Interviewer: The starting design is a 63-residue minibinder against a bacterial nucleoside diphosphate kinase.

The target sequence is MAASPPSALAGPGGRAYADGLPRRQPPVETTLLLFKPDALQRGLVGRLLARFEDKGLQIVGLRLLRMTSELAARHYAPHVGKPFYPGLLRFMTAAPIIALALRGPKAVAVVRTMLGATFGIDAKPGTLRGDFGCSKTFNLLHASDAPETAARELELFFPDGLEAWEPATAPWLWDPA

The binder starts as MSKVLKLFLEAREDMGADNDALPSAFFFYLYSLIDEGEITEEEVEDFYDEAEEEGLLAPYDNQ

Co-folded model of the target and the binder:
Amino acid sequence: MAASPPSALAGPGGRAYADGLPRRQPPVETTLLLFKPDALQRGLVGRLLARFEDKGLQIVGLRLLRMTSELAARHYAPHVGKPFYPGLLRFMTAAPIIALALRGPKAVAVVRTMLGATFGIDAKPGTLRGDFGCSKTFNLLHASDAPETAARELELFFPDGLEAWEPATAPWLWDPA
Amino acid sequence: MSKVLKLFLEAREDMGADNDALPSAFFFYLYSLIDEGEITEEEVEDFYDEAEEEGLLAPYDNQ
């Protein structure tokens, strides 16, 4: 519990008061995103990041890194040894990427909806790929496709853990638990 | 069906149609096959036309 909550959040009319109620946190989850080499090379990082913050998702991890062959092999493990893997590896290691961890209610599904169609040129206006993508090939972003995948990928890209913090805006944006 | 389309359907089955690595992985694979003389640029162009007509990549004109 917060040590000194605002009266609106702790008083009799607030949902945070301690009269036997459970801890008042929304059922949130965390997902992994990668800004791929094309997003960085095109200078879209700020524009893309702003879209997620505008949505009300919380940044809990942000790393600029170069994908190593070892990291790629772990991330793409089912595909290692396939004929298409060398080209995928070459692309994902060609420039830095950004690993991003976003937290929020239903974040895994919400983020994937925000990205839009997998083939970027076909993505609808209003999605990230639809607004910024112009390629049959380059689609800017990766996002975890399920909560269990997100957990695995977060451990892979954030082995030292994530930042624990509560945004002051959460009571205004996220439904209570 | 064309040689390149068969390769695409195999990659899609292996990776999953919604795998966001699929477009770039397949594109660079095709380029390696062109470099090796296994396919031509025309065959790749024909693949994209055929796949578009068949709706395999999602329609270009109404996303």

How does it sit on the target?

Designer: All structures and binding effects here are computed predictions, not experimental findings. A loop between the binder's first two helices places Asp20 in a polar pocket, where it forms salt bridges with target Lys36 and Arg129. On one side, binder Ala11, Met15, Ala25 and Tyr29 surround target Phe84. On the other, binder Phe8, Leu22, Pro23 and Leu57 gather around target Phe119. This design is our first reference, meaning the best so far, against which each round is judged.

Interviewer: What does A21D do, at the start of the binder's second helix?

Designer: It is predicted to be beneficial, and the variant becomes the reference. Alanine only rests against target Leu88. Aspartate keeps that contact and adds a salt bridge to target Lys36 and hydrogen bonds to Tyr76 and His142. Nearby, binder Asp18 gains a salt bridge to target Arg112, while binder Asn19 and Asp20 each lose a hydrogen bond. A second carboxylate plausibly suits a pocket so rich in positive charge and hydrogen-bond donors.

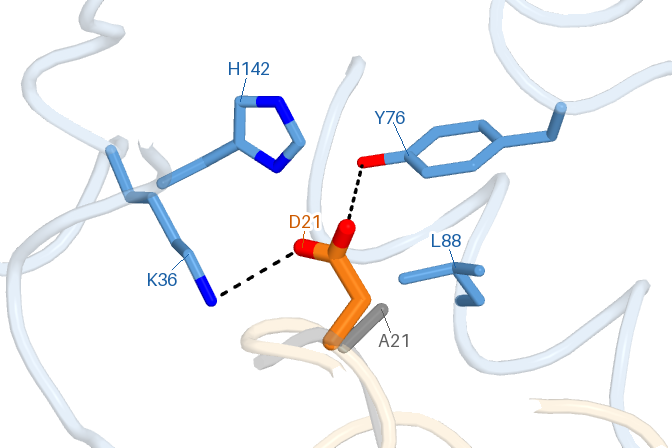
A21D with target Lys36, Tyr76, Leu88 and His142, showing the old side chain in gray, the new in orange and target residues in blue. Only one of the repeated predictions is pictured each time, with dashes for its possible hydrogen bonds; some don't hold up in repeat predictions, and the text doesn't count them.

Interviewer: And Y29W, further along that helix?

Designer: The prediction is neutral, so tyrosine stays. Either ring lies against target Pro83 and Phe84, and the larger one finds no additional partner.

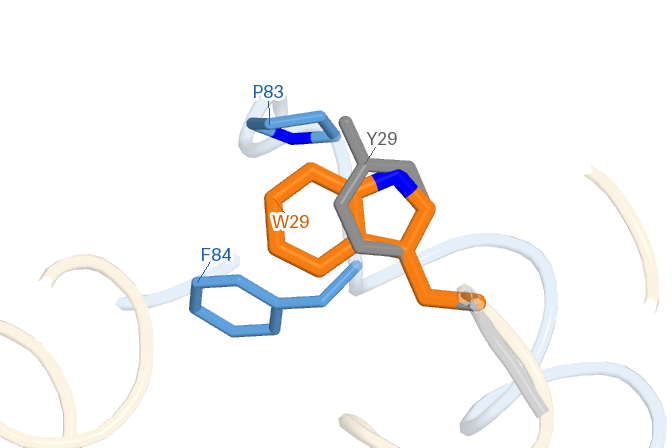
Y29W beside target Pro83 and Phe84.

Interviewer: How does F8Y/M15T/D20F/Y29I fare?

Designer: It is predicted to be strongly deleterious. The variant has no reliable placement, so its contacts are unknown. D20F removes the charge that pairs with target Arg112 and Arg129, while the other substitutions alter side chains lying on target Phe119 and Phe84. A bulky nonpolar ring seems ill suited to the pocket, but the blame cannot be divided.

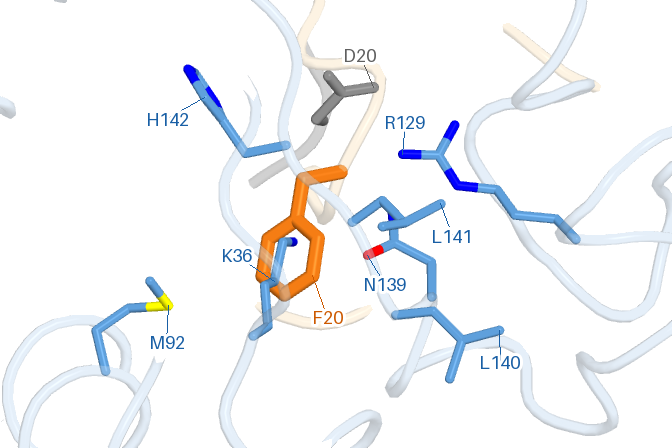
D20F, laid onto the earlier design's pose, near target Lys36, Arg129, Asn139 and His142.

Interviewer: What about A11L/D20T?

Designer: This pair is predicted to be deleterious. Binder Leu11 meets target Phe84 just as alanine does. Binder Thr20 keeps the backbone hydrogen bonds to target Lys36 and Asn139 and bonds to His142, but both arginine salt bridges disappear. The missing charge is a likely cause, although binder Asp14 also loses its packing and neither substitution appears alone.

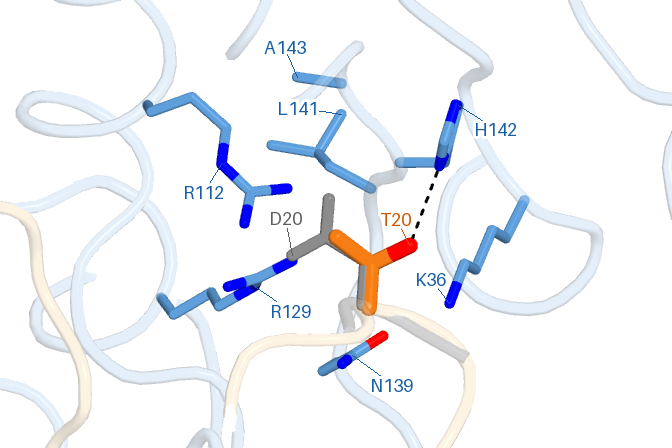
D20T among target Lys36, Arg112, Arg129, Asn139 and His142.

Interviewer: What comes of Y48F, in the third helix?

Designer: It is predicted to be neutral and is not kept. Both rings lean on target Lys136, suggesting that the hydroxyl contributes little.

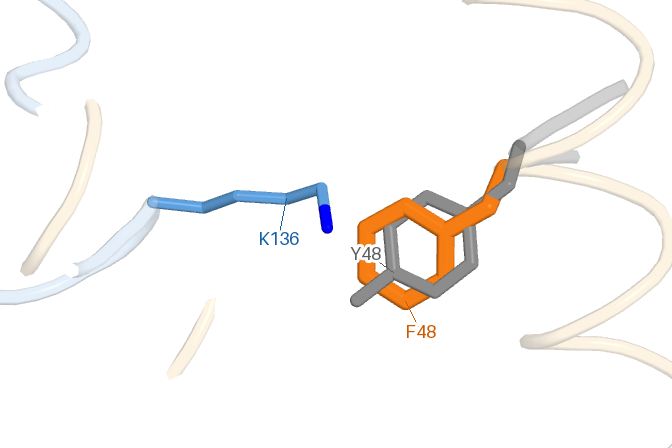
Y48F beside target Lys136.

Interviewer: And M15R/D21N/P23A/F28L?

Designer: The predicted effect is strongly deleterious, with no trustworthy pose to inspect. In the reference, binder Asp21 pairs with target Lys36, and binder Met15, Pro23 and Phe28 cover target Phe84, Phe119 and Phe91 respectively. Removing a pocket charge while disturbing three nonpolar contacts may be too much at once.

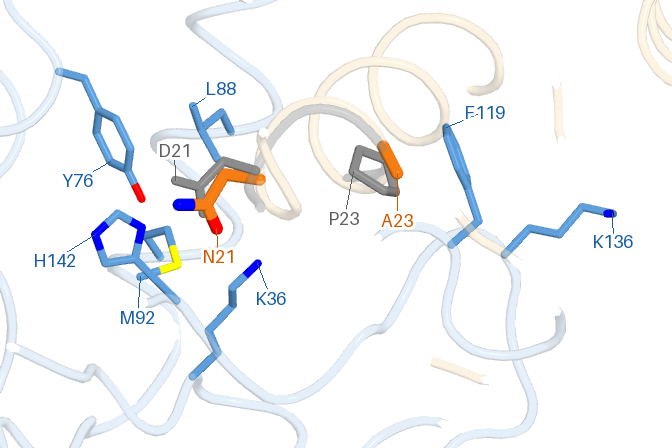
D21N and P23A, laid onto the earlier design's pose, near target Lys36, Tyr76, Phe119 and His142.

Interviewer: What happens with A17L/N19I, in the binder's loop?

Designer: They are predicted to be strongly deleterious. Old and new side chains alike only graze the target, so their own contacts do not explain it. Elsewhere, binder Asp21 loses its hydrogen bond to target His142, and binder Leu22 leaves target Phe119. Perhaps the substitutions distort the loop that positions those residues.

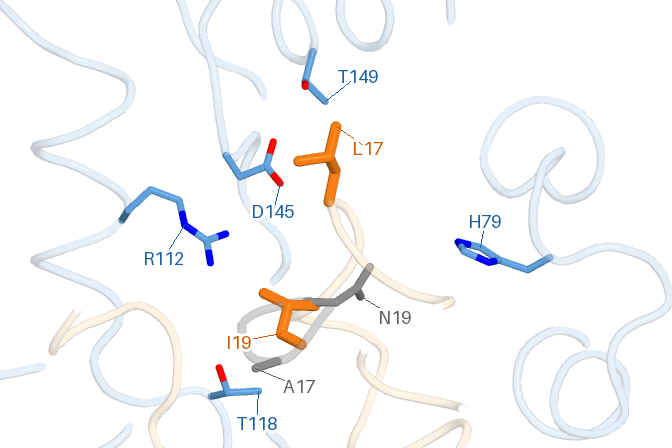
A17L and N19I with target His79, Arg112, Thr118 and Asp145.

Interviewer: How about D18N/F27G/Y31F/L57F?

Designer: Together they are predicted to be neutral, leaving the reference unchanged. Binder Asn18 keeps a backbone hydrogen bond to target Arg112 but lacks the salt bridge. Binder Gly27 gives up the ring's packing on target Phe119, Lys136 and Thr137, binder position 31 remains peripheral, and binder Phe57 stays on target Phe119. New hydrogen bonds from binder Ser24 to the backbone of target Thr137 may offset the losses.

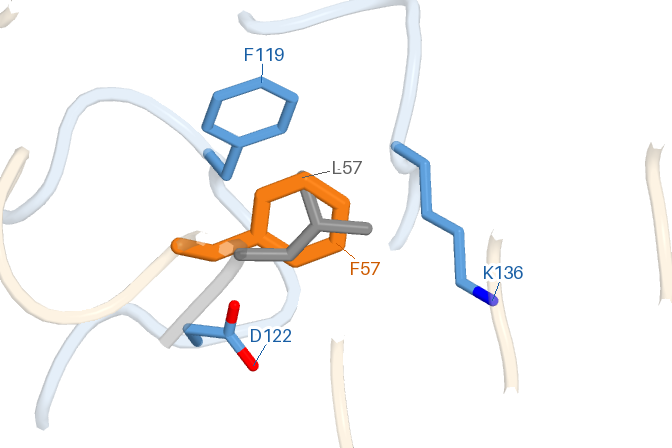
L57F near target Phe119, Asp122 and Lys136.

Interviewer: What does D21A/L57F do?

Designer: It comes out neutral in the prediction, so binder Asp21 stays. Alanine loses the polar bonds to target Lys36, Tyr76 and His142, while binder Asp20 picks up bonds to Lys36 and His142. Binder Phe57 touches target Phe119 and Lys136, as leucine does. Since aspartate beats alanine in the first round, L57F may be compensating here, though its contacts do not show how.

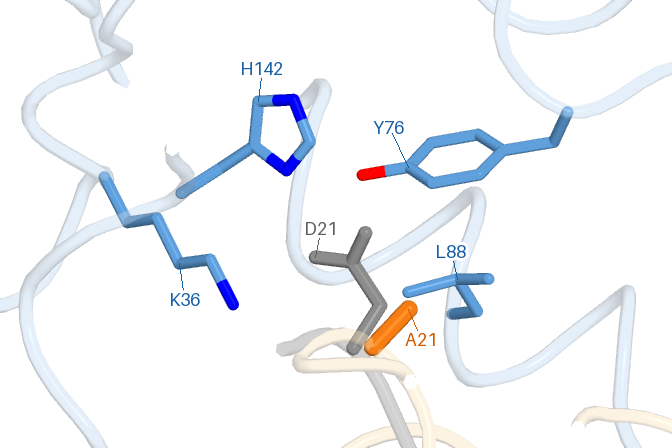
D21A with target Lys36, Tyr76, Leu88 and His142.

Interviewer: And L22F/L57F?

Designer: The pair is predicted to be beneficial, and both join the reference. Their partners are unchanged: both positions touch target Phe119, and binder Phe57 also reaches target Lys136. Larger aromatic side chains may enclose the target's ring more fully, even as binder Pro23 loses contact with target Thr137. Neither substitution is tried alone, so the credit belongs to the pair.

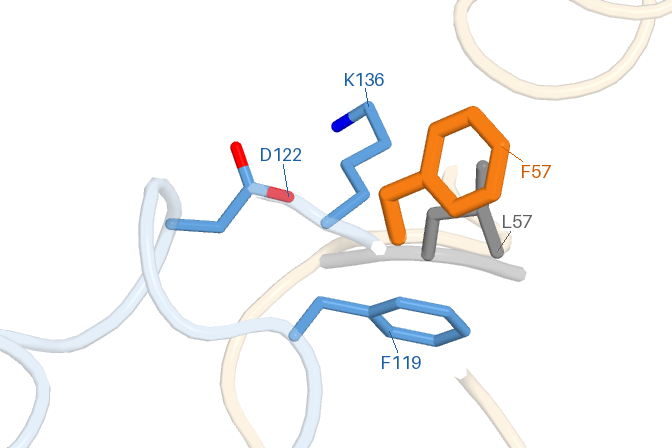
L57F with target Phe119, Asp122 and Lys136.

Interviewer: What is the outcome for A11N/D14N/D18E/F27Y?

Designer: A strongly deleterious effect is predicted. Binder Asn11 and Asn14 scarcely reach target Phe84 and Lys82, and the salt bridge to Lys82 is gone. Binder Glu18 keeps only the backbone bond to target Arg112, and binder Tyr27 retains only target Thr137. A looser hold by the first helix is one plausible contributor.

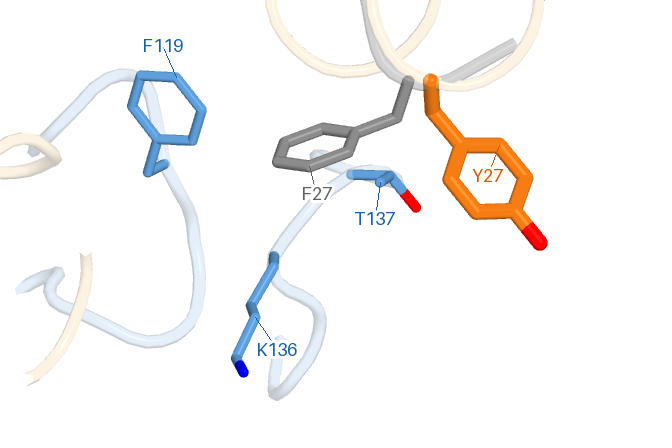
F27Y near target Phe119, Lys136 and Thr137.

Interviewer: And for A11M/D18F/F28M/E45D?

Designer: This set is predicted to be beneficial, and all four carry forward. Binder Met11 offers target Phe84 a longer nonpolar side chain. Binder Phe18 loses the salt bridge to target Arg112 but keeps the backbone bond. Binder Met28 holds target Gly87, Phe91 and Phe138 while releasing Thr137, and binder position 45 has no lasting contact either way. Elsewhere, binder Tyr60 settles onto target Thr118 and Phe119, while binder Asp14 loses packing and Asp21 loses a hydrogen bond. Added nonpolar coverage may outweigh the losses, but no single substitution can claim the gain.

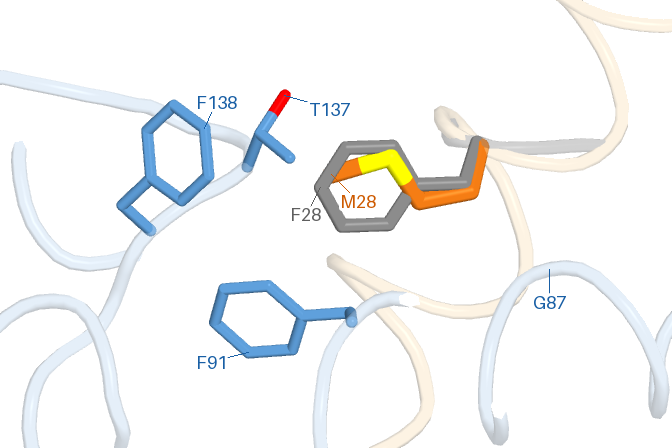
F28M among target Gly87, Phe91, Thr137 and Phe138.

Interviewer: What about F8V, in the first helix?

Designer: On its own it is predicted to be strongly deleterious, and the binder can no longer be placed with confidence. Binder Phe8 lies against target Phe119, and valine is probably too short to fill that space. The ring might also support the binder's own fold.

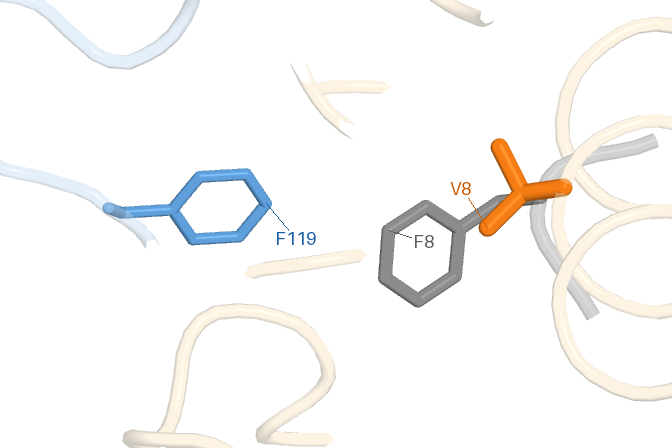
F8V beside target Phe119.

Interviewer: How does F18A/D21E/S32K/Y60V compare?

Designer: It is predicted to be deleterious. Binder Ala18 keeps the backbone bond to target Arg112. Binder Glu21 still pairs with target Lys36, but hydrogen-bonds to His142 instead of Tyr76. Binder Lys32 makes no stable contact, and Val60 abandons the tyrosine's packing on target Thr118 and Phe119. That lost cover could matter, as could the longer acid in the pocket.

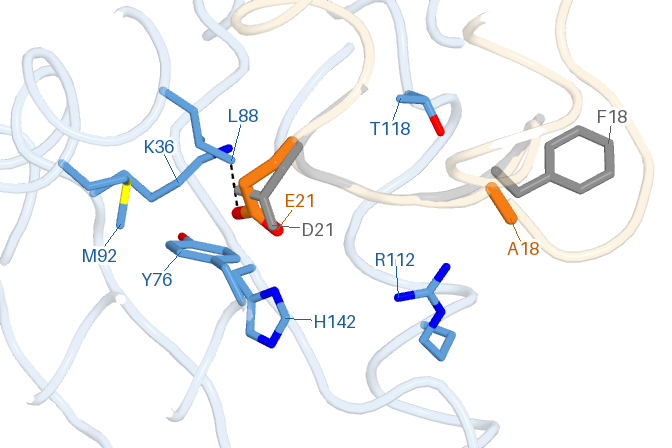
D21E and F18A with target Lys36, Tyr76, Arg112 and His142.

Interviewer: And M15R by itself?

Designer: The prediction is deleterious. Methionine rests on target His79 and Phe84, whereas arginine finds no steady partner. The binder shifts, and despite some new contacts, its Phe8, Asp14 and Asp20 lose interactions with target Phe119, Lys82 and Lys36 respectively. A charged side chain seems a poor match for this aromatic patch.

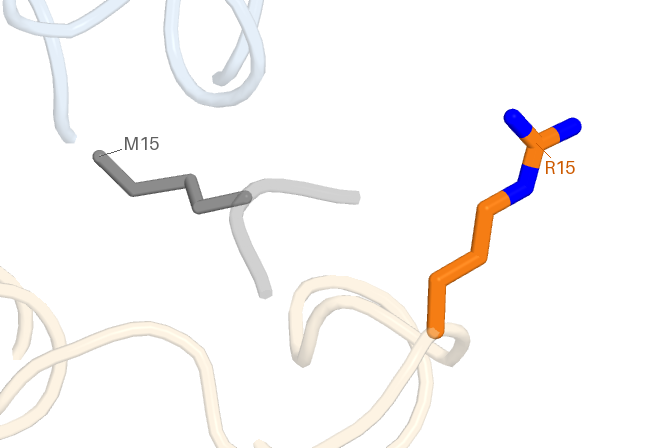
M15R, with the old binder laid onto the new pose and no target residue close enough to draw.

Interviewer: What does F27H/Y29E do?

Designer: It is predicted to be neutral and is not adopted. Binder His27 leaves target Lys136 but hydrogen-bonds to Thr137 and touches Phe138. Binder Glu29 keeps target Phe84 and loses Pro83. Gains and losses, here and elsewhere, appear to balance.

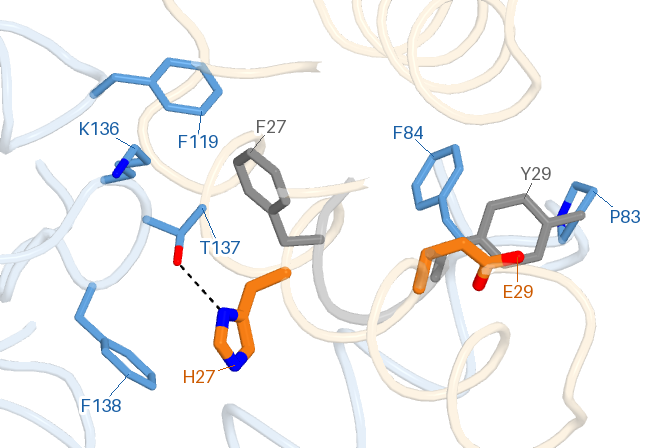
F27H and Y29E with target Pro83, Phe84, Lys136, Thr137 and Phe138.

Interviewer: Which design is best overall?

Designer: The one carrying A11M/D18F/D21/L22F/F28M/E45D/L57F, where D21 is the aspartate from A21D. Together these substitutions are predicted to be strongly beneficial relative to the start, and the interface is modelled with confidence.

Its sequence is MSKVLKLFLEMREDMGAFNDDFPSAFFMYLYSLIDEGEITEEEVDDFYDEAEEEGLFAPYDNQ

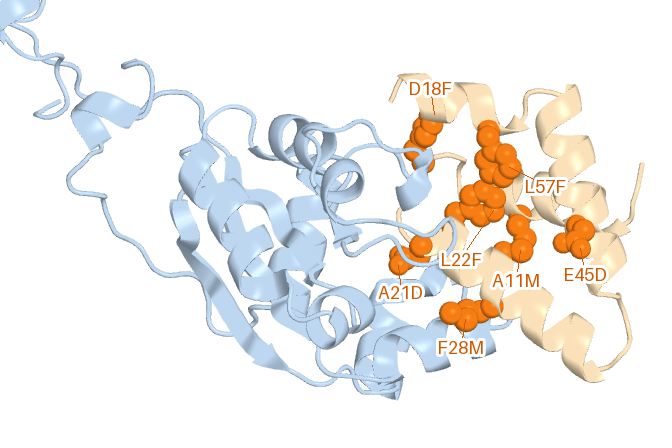
The whole final complex, with the target pale blue, the binder pale orange and side chains that differ from the start as orange spheres.

Interviewer: So what does this target want from a binder?

Designer: The predictions favor short acidic side chains in the pocket: binder Asp20 facing target Arg112 and Arg129, and binder Asp21 facing target Lys36 and Tyr76. Around target Phe119 they favor aromatic rings, with the clearest evidence for binder Phe8 and support from combined substitutions for Phe22, Phe57 and Tyr60. Flexible nonpolar side chains suit the other patches, with binder Met11 and Met15 on target Phe84 and binder Met28 on target Phe91.

Binder positions 27, 29 and 48 look more tolerant, and position 18 keeps its backbone bond with every side chain tried. The predictions argue against shrinking binder Phe8 or putting arginine at position 15. Less directly, they also warn against removing the charge of binder Asp20 or placing bulky nonpolar residues at loop positions 17 and 19.